Engineer: A tryptophan sits near one end of a helical surface on our target, a DUF47 family protein from Thermoprotei. The starting minibinder lays two helices along that surface.

Target: MSNIAGFGTLEHNVAIALGIWEHLERMLGELYDRLSRVVFTPEKILLKYMSEMCERHAEYIARLYYEYEALEKRLSTEELREIDKASRKVLKDMEEVYLRARNLLDPLELALAIEEMEKMSDVVRDSYSILREHGDDEAWYIGKLIDMITSETRIRREILGEVVKRLGSR

Starting binder: KKKIRKKRREFLKMKISLSQEISIAEYMLKSGGGFLSKEIRKALKKFLKFLQDILKKVSKEEKKFKKKAKK

Backbone model:
Amino acid sequence: MSNIAGFGTLEHNVAIALGIWEHLERMLGELYDRLSRVVFTPEKILLKYMSEMCERHAEYIARLYYEYEALEKRLSTEELREIDKASRKVLKDMEEVYLRARNLLDPLELALAIEEMEKMSDVVRDSYSILREHGDDEAWYIGKLIDMITSETRIRREILGEVVKRLGSR
Amino acid sequence: KKKIRKKRREFLKMKISLSQEISIAEYMLKSGGGFLSKEIRKALKKFLKFLQDILKKVSKEEKKFKKKAKK
Repeated sequence: MSNIAGFGTLEHNVAIALGIWEHLERMLGELYDRLSRVVFTPEKILLKYMSEMCERHAEYIARLYYEYEALEKRLSTEELREIDKASRKVLKDMEEVYLRARNLLDPLELALAIEEMEKMSDVVRDSYSILREHGDDEAWYIGKLIDMITSETRIRREILGEVVKRLGSR
Repeated sequence: KKKIRKKRREFLKMKISLSQEISIAEYMLKSGGGFLSKEIRKALKKFLKFLQDILKKVSKEEKKFKKKAKK
């Protein structure tokens, strides 16, 4: 929704890709929050923490919208098409999992669906590594923000793995 | 000149965001007490280390940038 004016055009491929990444974080944040409401401490506290992290990531990604033009000028037409195609496929796949996950009542099944969606974030994150490589001194902020989000996502996934393990042993 | 001001603001924004994330992680470790398993505490400590390392790198790059800006 955040890129509705440019959605569906190749001229805004980086902005569309950032919009998809932001949307993924918000969907994950919602699912982490939902899971937190049906489990007890300590898992409840960790899941709330991860939900809030997802929302902060969405805000950080939104800051990147102001810098996308600098990055688009440095990408080839082929790179732009690859980012657009990968982003649209990931959006379709993650919406399918999200719609299924919204109806799950069992905490373990919901946690596994969240884990599946987190694996999709790897695909998105890998696609955006191209953006980091084209950053320069003028786009320094973009690189550092992506580094921060990537580091936090890795740790979030480690914590989620432990939560899944604990829920599965009950 | 405009570029120098923009980059100074970017350093400030990154340091504020990293400091916020570090503070939240530290709060989780301190306040989680007996709620956190050994494995989750280890993951959070590893996460905190990553954030601190990024903040160190940002601070080092800021010093280098300030030297260049004086020239």

Analyst: That is the target's Trp140. Every structure and every verdict on binding here comes from modelling, not measurement.

Engineer: What happens in the opening round, with E10L and L51H?

Analyst: The pair comes out far behind in the prediction. Binder Glu10 lies against the target's Trp140 and Tyr141, near the like-charged Glu67, while binder Leu51 grazes target Met148 and Glu152. The variant has no reliable placement, and neither replacement can be singled out.

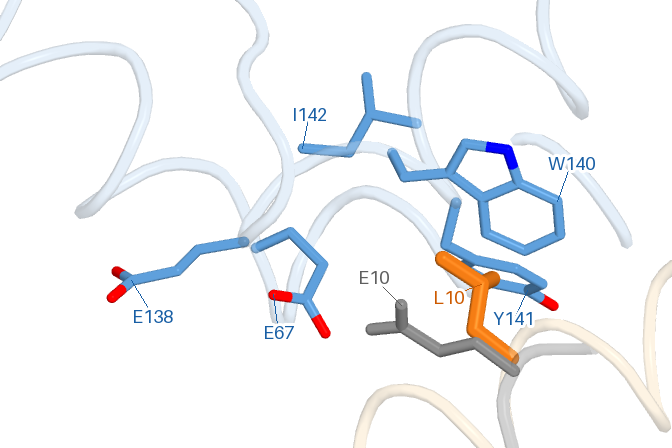
E10L overlaid on the earlier pose near Glu67, Trp140 and Tyr141, with the old side chain gray, the new orange and target residues blue. Dashes in these pictures mark polar contacts in a single prediction; the text counts only contacts that most of the models share.

Engineer: And K6S with L51Q?

Analyst: This is expected to be a weaker binder. Serine cannot keep Lys6's salt bridge to target Glu67, and glutamine makes position 51 polar. Either could matter, but the modelled pose is uncertain.

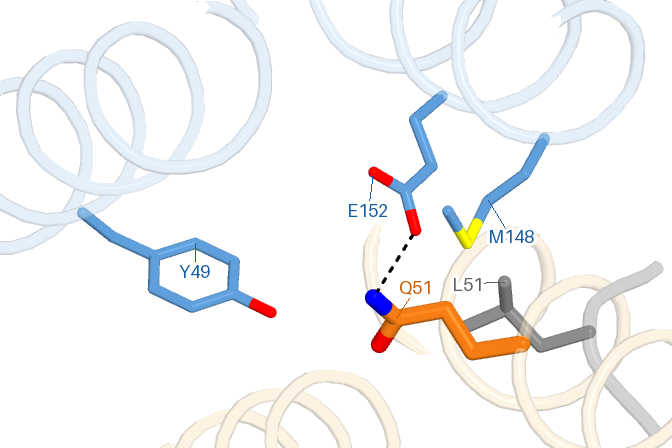
L51Q beside target Tyr49, Met148 and Glu152.

Engineer: What about L18E and V58P?

Analyst: They are predicted to destabilize the complex greatly, leaving no dependable pose. Leu18 rests on target Met148, and Val58 on target Trp140 and Lys144. A charge in a greasy contact and a proline within a helix are both plausible causes.

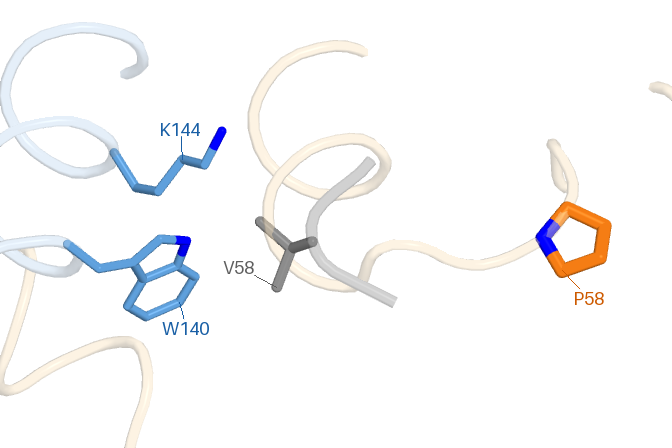
V58P overlaid on the earlier pose beside target Trp140 and Lys144.

Engineer: How do M14Q and E21F fare?

Analyst: They fall far behind, with no trustworthy predicted pose. Met14 nestles among the target's Trp140, Tyr141, Lys144, Leu145 and Met148. Glu21 forms a salt bridge with target Arg56 and a hydrogen bond with Tyr60. Glutamine is less hydrophobic than methionine, and phenylalanine can make neither of those bonds.

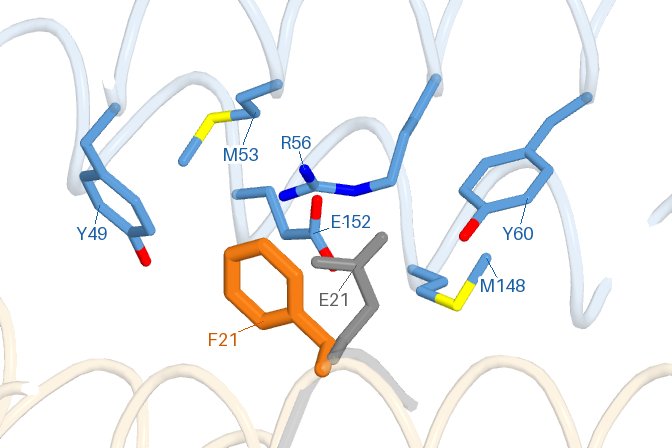
E21F overlaid on the earlier pose near target Arg56, Tyr60 and Glu152.

Engineer: Suppose E10L comes with L44W and F47I.

Analyst: The prediction puts that behind the start. Leu44 touches target Tyr49, and Phe47 covers target Glu152 and Ile155. Reshaping both may spoil the fit, but the variant's pose is too doubtful to tell.

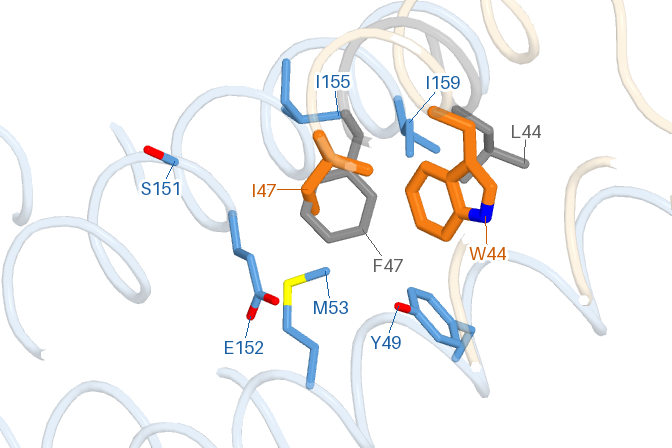
F47I and L44W near target Tyr49, Glu152 and Ile155.

Engineer: And I40Q with I54V?

Analyst: A much weaker binder is expected. Ile40 sits against target Leu46 and Glu162, while Ile54 only brushes target Asp147. Losing hydrophobic packing at 40 is a reasonable suspect, though the replacements come together and yield no clear pose.

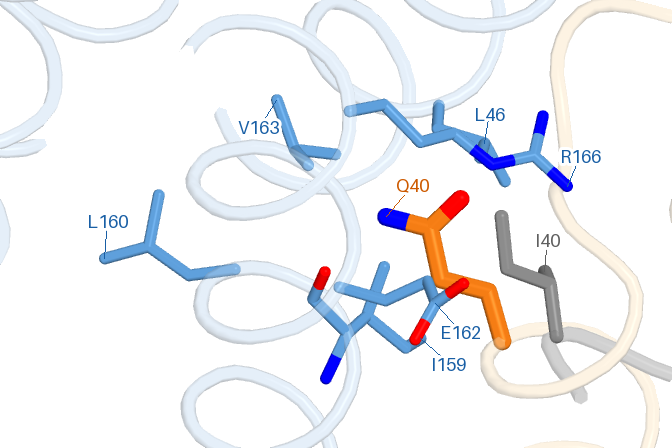
I40Q overlaid on the earlier pose near target Leu46, Ile159 and Glu162.

Engineer: What does E10Q do alone?

Analyst: It comes out far ahead in the prediction and becomes the current lead. Gln10 still leans on target Tyr141 and now hydrogen bonds to Glu67, so the likely gain is trading repulsion for a polar partnership. Leucine also removes the charge, but it cannot make that bond and only appears alongside other replacements. Elsewhere, binder Leu51 settles onto target Met148, while binder Met28 leaves target Ile45.

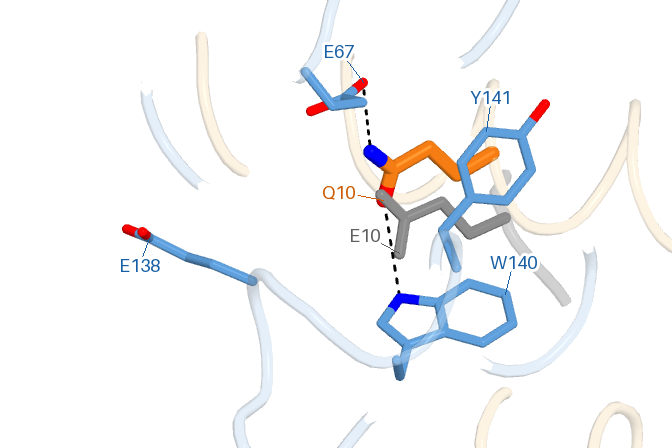
E10Q with target Glu67, Trp140 and Tyr141.

Engineer: On that lead, what about M28L and L51Q?

Analyst: The complex is predicted to be strongly destabilized, and its arrangement is unresolved. In the lead, Met28 contacts target Tyr49 and Leu51 contacts target Met148. Every polar replacement at 51 so far loses, which hints at a hydrophobic preference, but none is isolated.

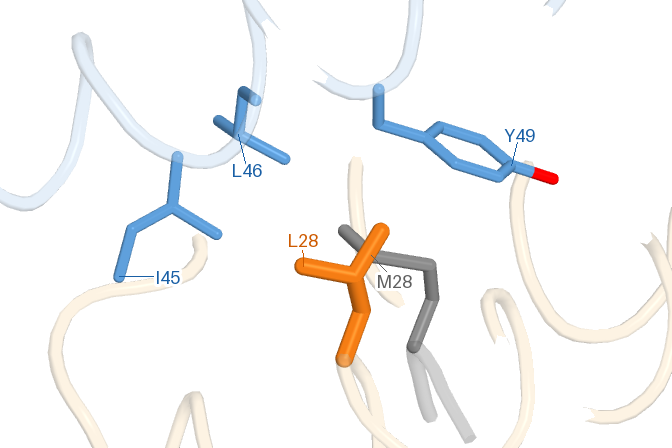
M28L beside target Ile45, Leu46 and Tyr49.

Engineer: Next, K7Q and F47Y?

Analyst: Together they trail the current lead in the prediction. Position 7 shifts its hydrogen bond from the backbone of target Asp137 to that of Glu138. Tyr47 keeps phenylalanine's contacts and adds a hydrogen bond to target Glu152. Binder Glu61 also ends up near target Asp136, a repulsion that may offset the new bond.

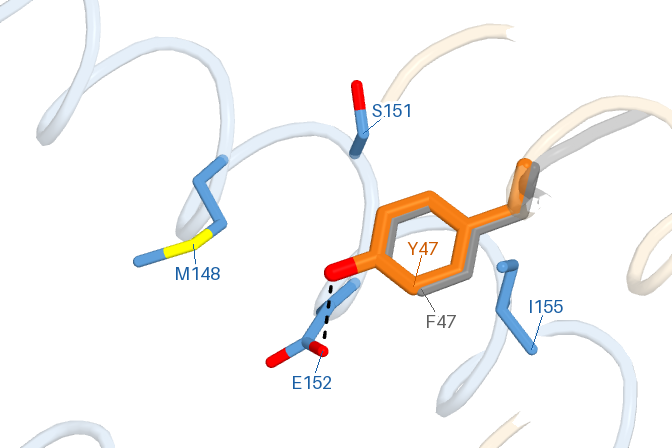
F47Y with target Ser151, Glu152 and Ile155.

Engineer: How about F47Q, E61Q and K68R?

Analyst: These are predicted to stabilize the complex, and all three enter the current lead. Gln47 retains the packing on target Ser151, Glu152 and Ile155 and hydrogen bonds to Ser151. Position 61, previously without a steady partner, now rests on target Trp140. Arg68 turns a glancing contact with target Asp137 into a salt bridge. Shedding an acid and adding a longer basic side chain plausibly suits this acidic patch, but the credit belongs to the set.

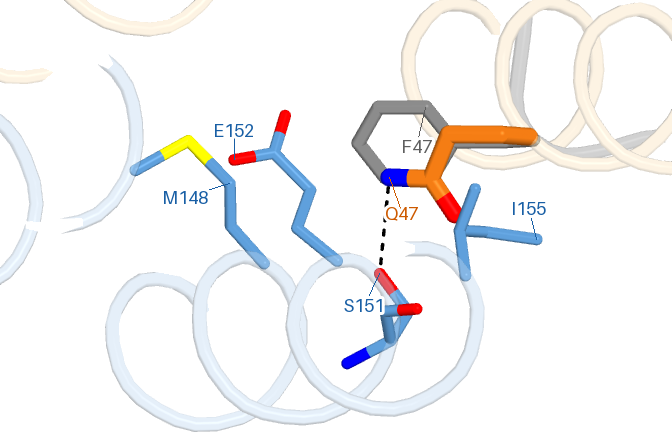
F47Q with target Ser151, Glu152 and Ile155.

Engineer: What follows from M14F and I54W?

Analyst: Weaker binding is expected. Phe14 keeps target Lys144 and Leu145 and adds Trp140, while Trp54 keeps Lys144 but exchanges Met148 for Asp147. Binder Gln47 and Phe50 both lose their packing on target Ser151, suggesting that the bulkier rings nudge the second helix out of place.

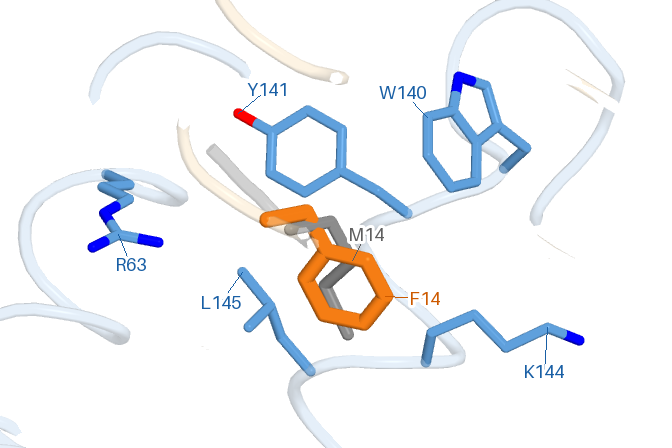
M14F near target Trp140, Lys144 and Leu145.

Engineer: And L36F with A43L?

Analyst: The pair moves ahead in the prediction and joins the current lead. Leu36, in the binder's loop, hardly reaches target Leu46, whereas Phe36 covers Pro42, Ile45 and Leu46, taking over from binder Phe35. Leu43 lies against target Ile155, Glu158 and Ile159, where alanine makes only marginal contact. Both seem to fill room over hydrophobic surface, though their shares are unknown.

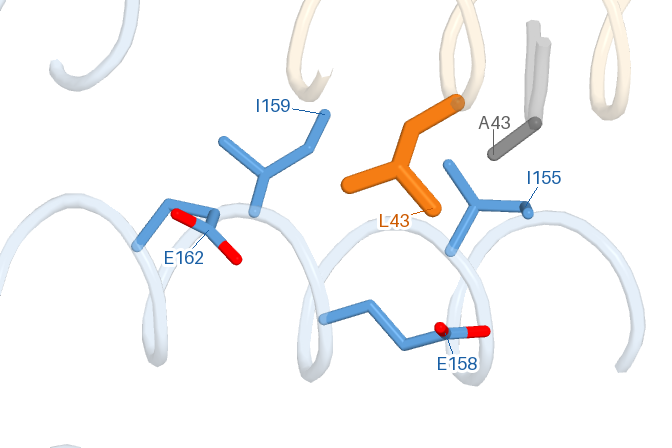
A43L with target Ile155, Glu158 and Ile159.

Engineer: What does Q61R change?

Analyst: Predicted binding stays about level, so the lead keeps Gln61. Arginine holds the contact with target Trp140 and adds a salt bridge to Asp137. Binder Arg68 already pairs with that aspartate, perhaps leaving little to gain.

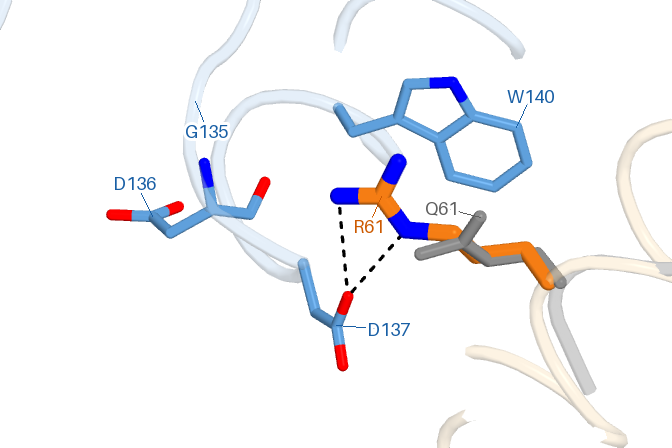
Q61R beside target Asp137 and Trp140.

Engineer: And E21N?

Analyst: It is expected to be a far weaker binder, with no settled pose. Asparagine removes the like-charge pairing with target Glu152, but it is shorter than glutamate and neutral. Losing the salt bridge to target Arg56, and perhaps the hydrogen bond to Tyr60, probably costs more. That would also fit the loss with E21F.

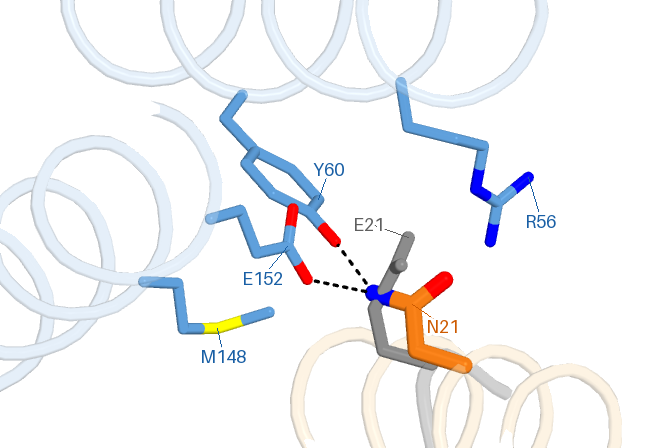
E21N near target Arg56, Tyr60 and Glu152.

Engineer: What about G32H?

Analyst: The prediction is essentially unchanged, and glycine stays. Gly32 has no steady partner, while histidine touches target Ile45. That extra contact at the edge of the site appears to add little.

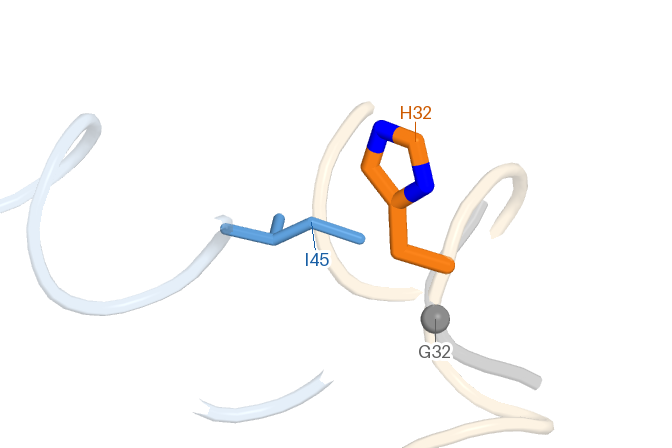
G32H beside target Ile45.

Engineer: And S17D?

Analyst: It roughly ties with the current lead in the prediction and is not kept. Aspartate preserves the packing on target Tyr60 and Met148 and turns serine's hydrogen bond to Arg63 into a salt bridge. Binder Gln20 also gains a hydrogen bond to target Tyr60. The contacts do not explain why no gain follows.

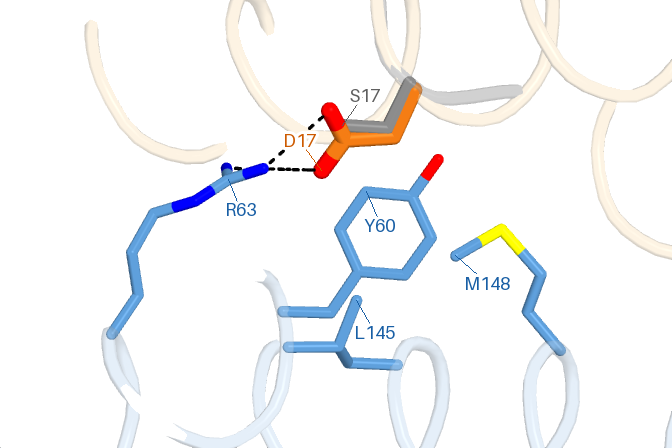
S17D with target Tyr60, Arg63 and Met148.

Engineer: Which design is best overall?

Analyst: The one carrying E10Q, L36F, A43L, F47Q, E61Q and K68R, which comes out far ahead of the start with a confidently predicted interface.

Final binder: KKKIRKKRRQFLKMKISLSQEISIAEYMLKSGGGFFSKEIRKLLKKQLKFLQDILKKVSKQEKKFKKRAKK

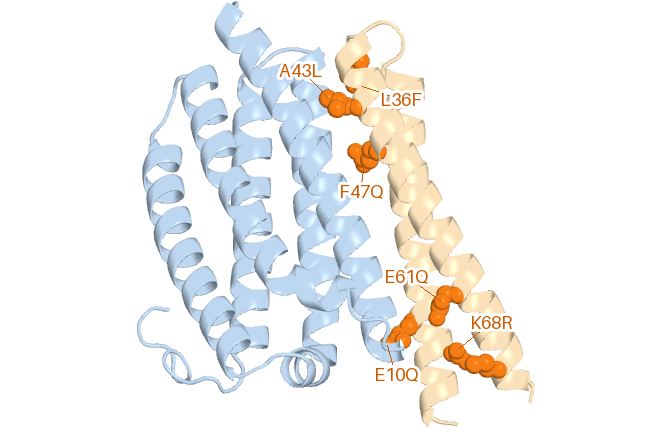
The final complex, with the target pale blue, the binder pale orange and side chains that differ from the start as orange spheres.

Engineer: So what does this target want from a binder?

Analyst: The predictions favor a neutral, polar glutamine at binder position 10, near target Glu67 and Tyr141, although its hydrogen bond does not persist in the final model. They also favor glutamate at 21, facing target Arg56 and Tyr60. Single replacements support both choices.

The evidence elsewhere comes from combinations. It favors flexible Met14 and aliphatic Leu18 by target Met148, and hydrophobic Phe36, Ile40 and Leu43 over the surface from target Leu46 to Ile159. Binder Gln47 suits target Glu152 and Tyr49, its final hydrogen-bond partners. Binder Phe11, Val58 and Gln61 cover target Trp140, while binder Lys6 and Arg68 pair with target Glu67 and Asp137.

The predictions argue against an acid at 10 or losing the one at 21. More tentatively, they discourage polar replacements at 14, 18, 40 and 51, bulky rings at 14 and 54 together, and proline within a helix. Extra salt bridges at 17 or 61 bring no clear predicted benefit.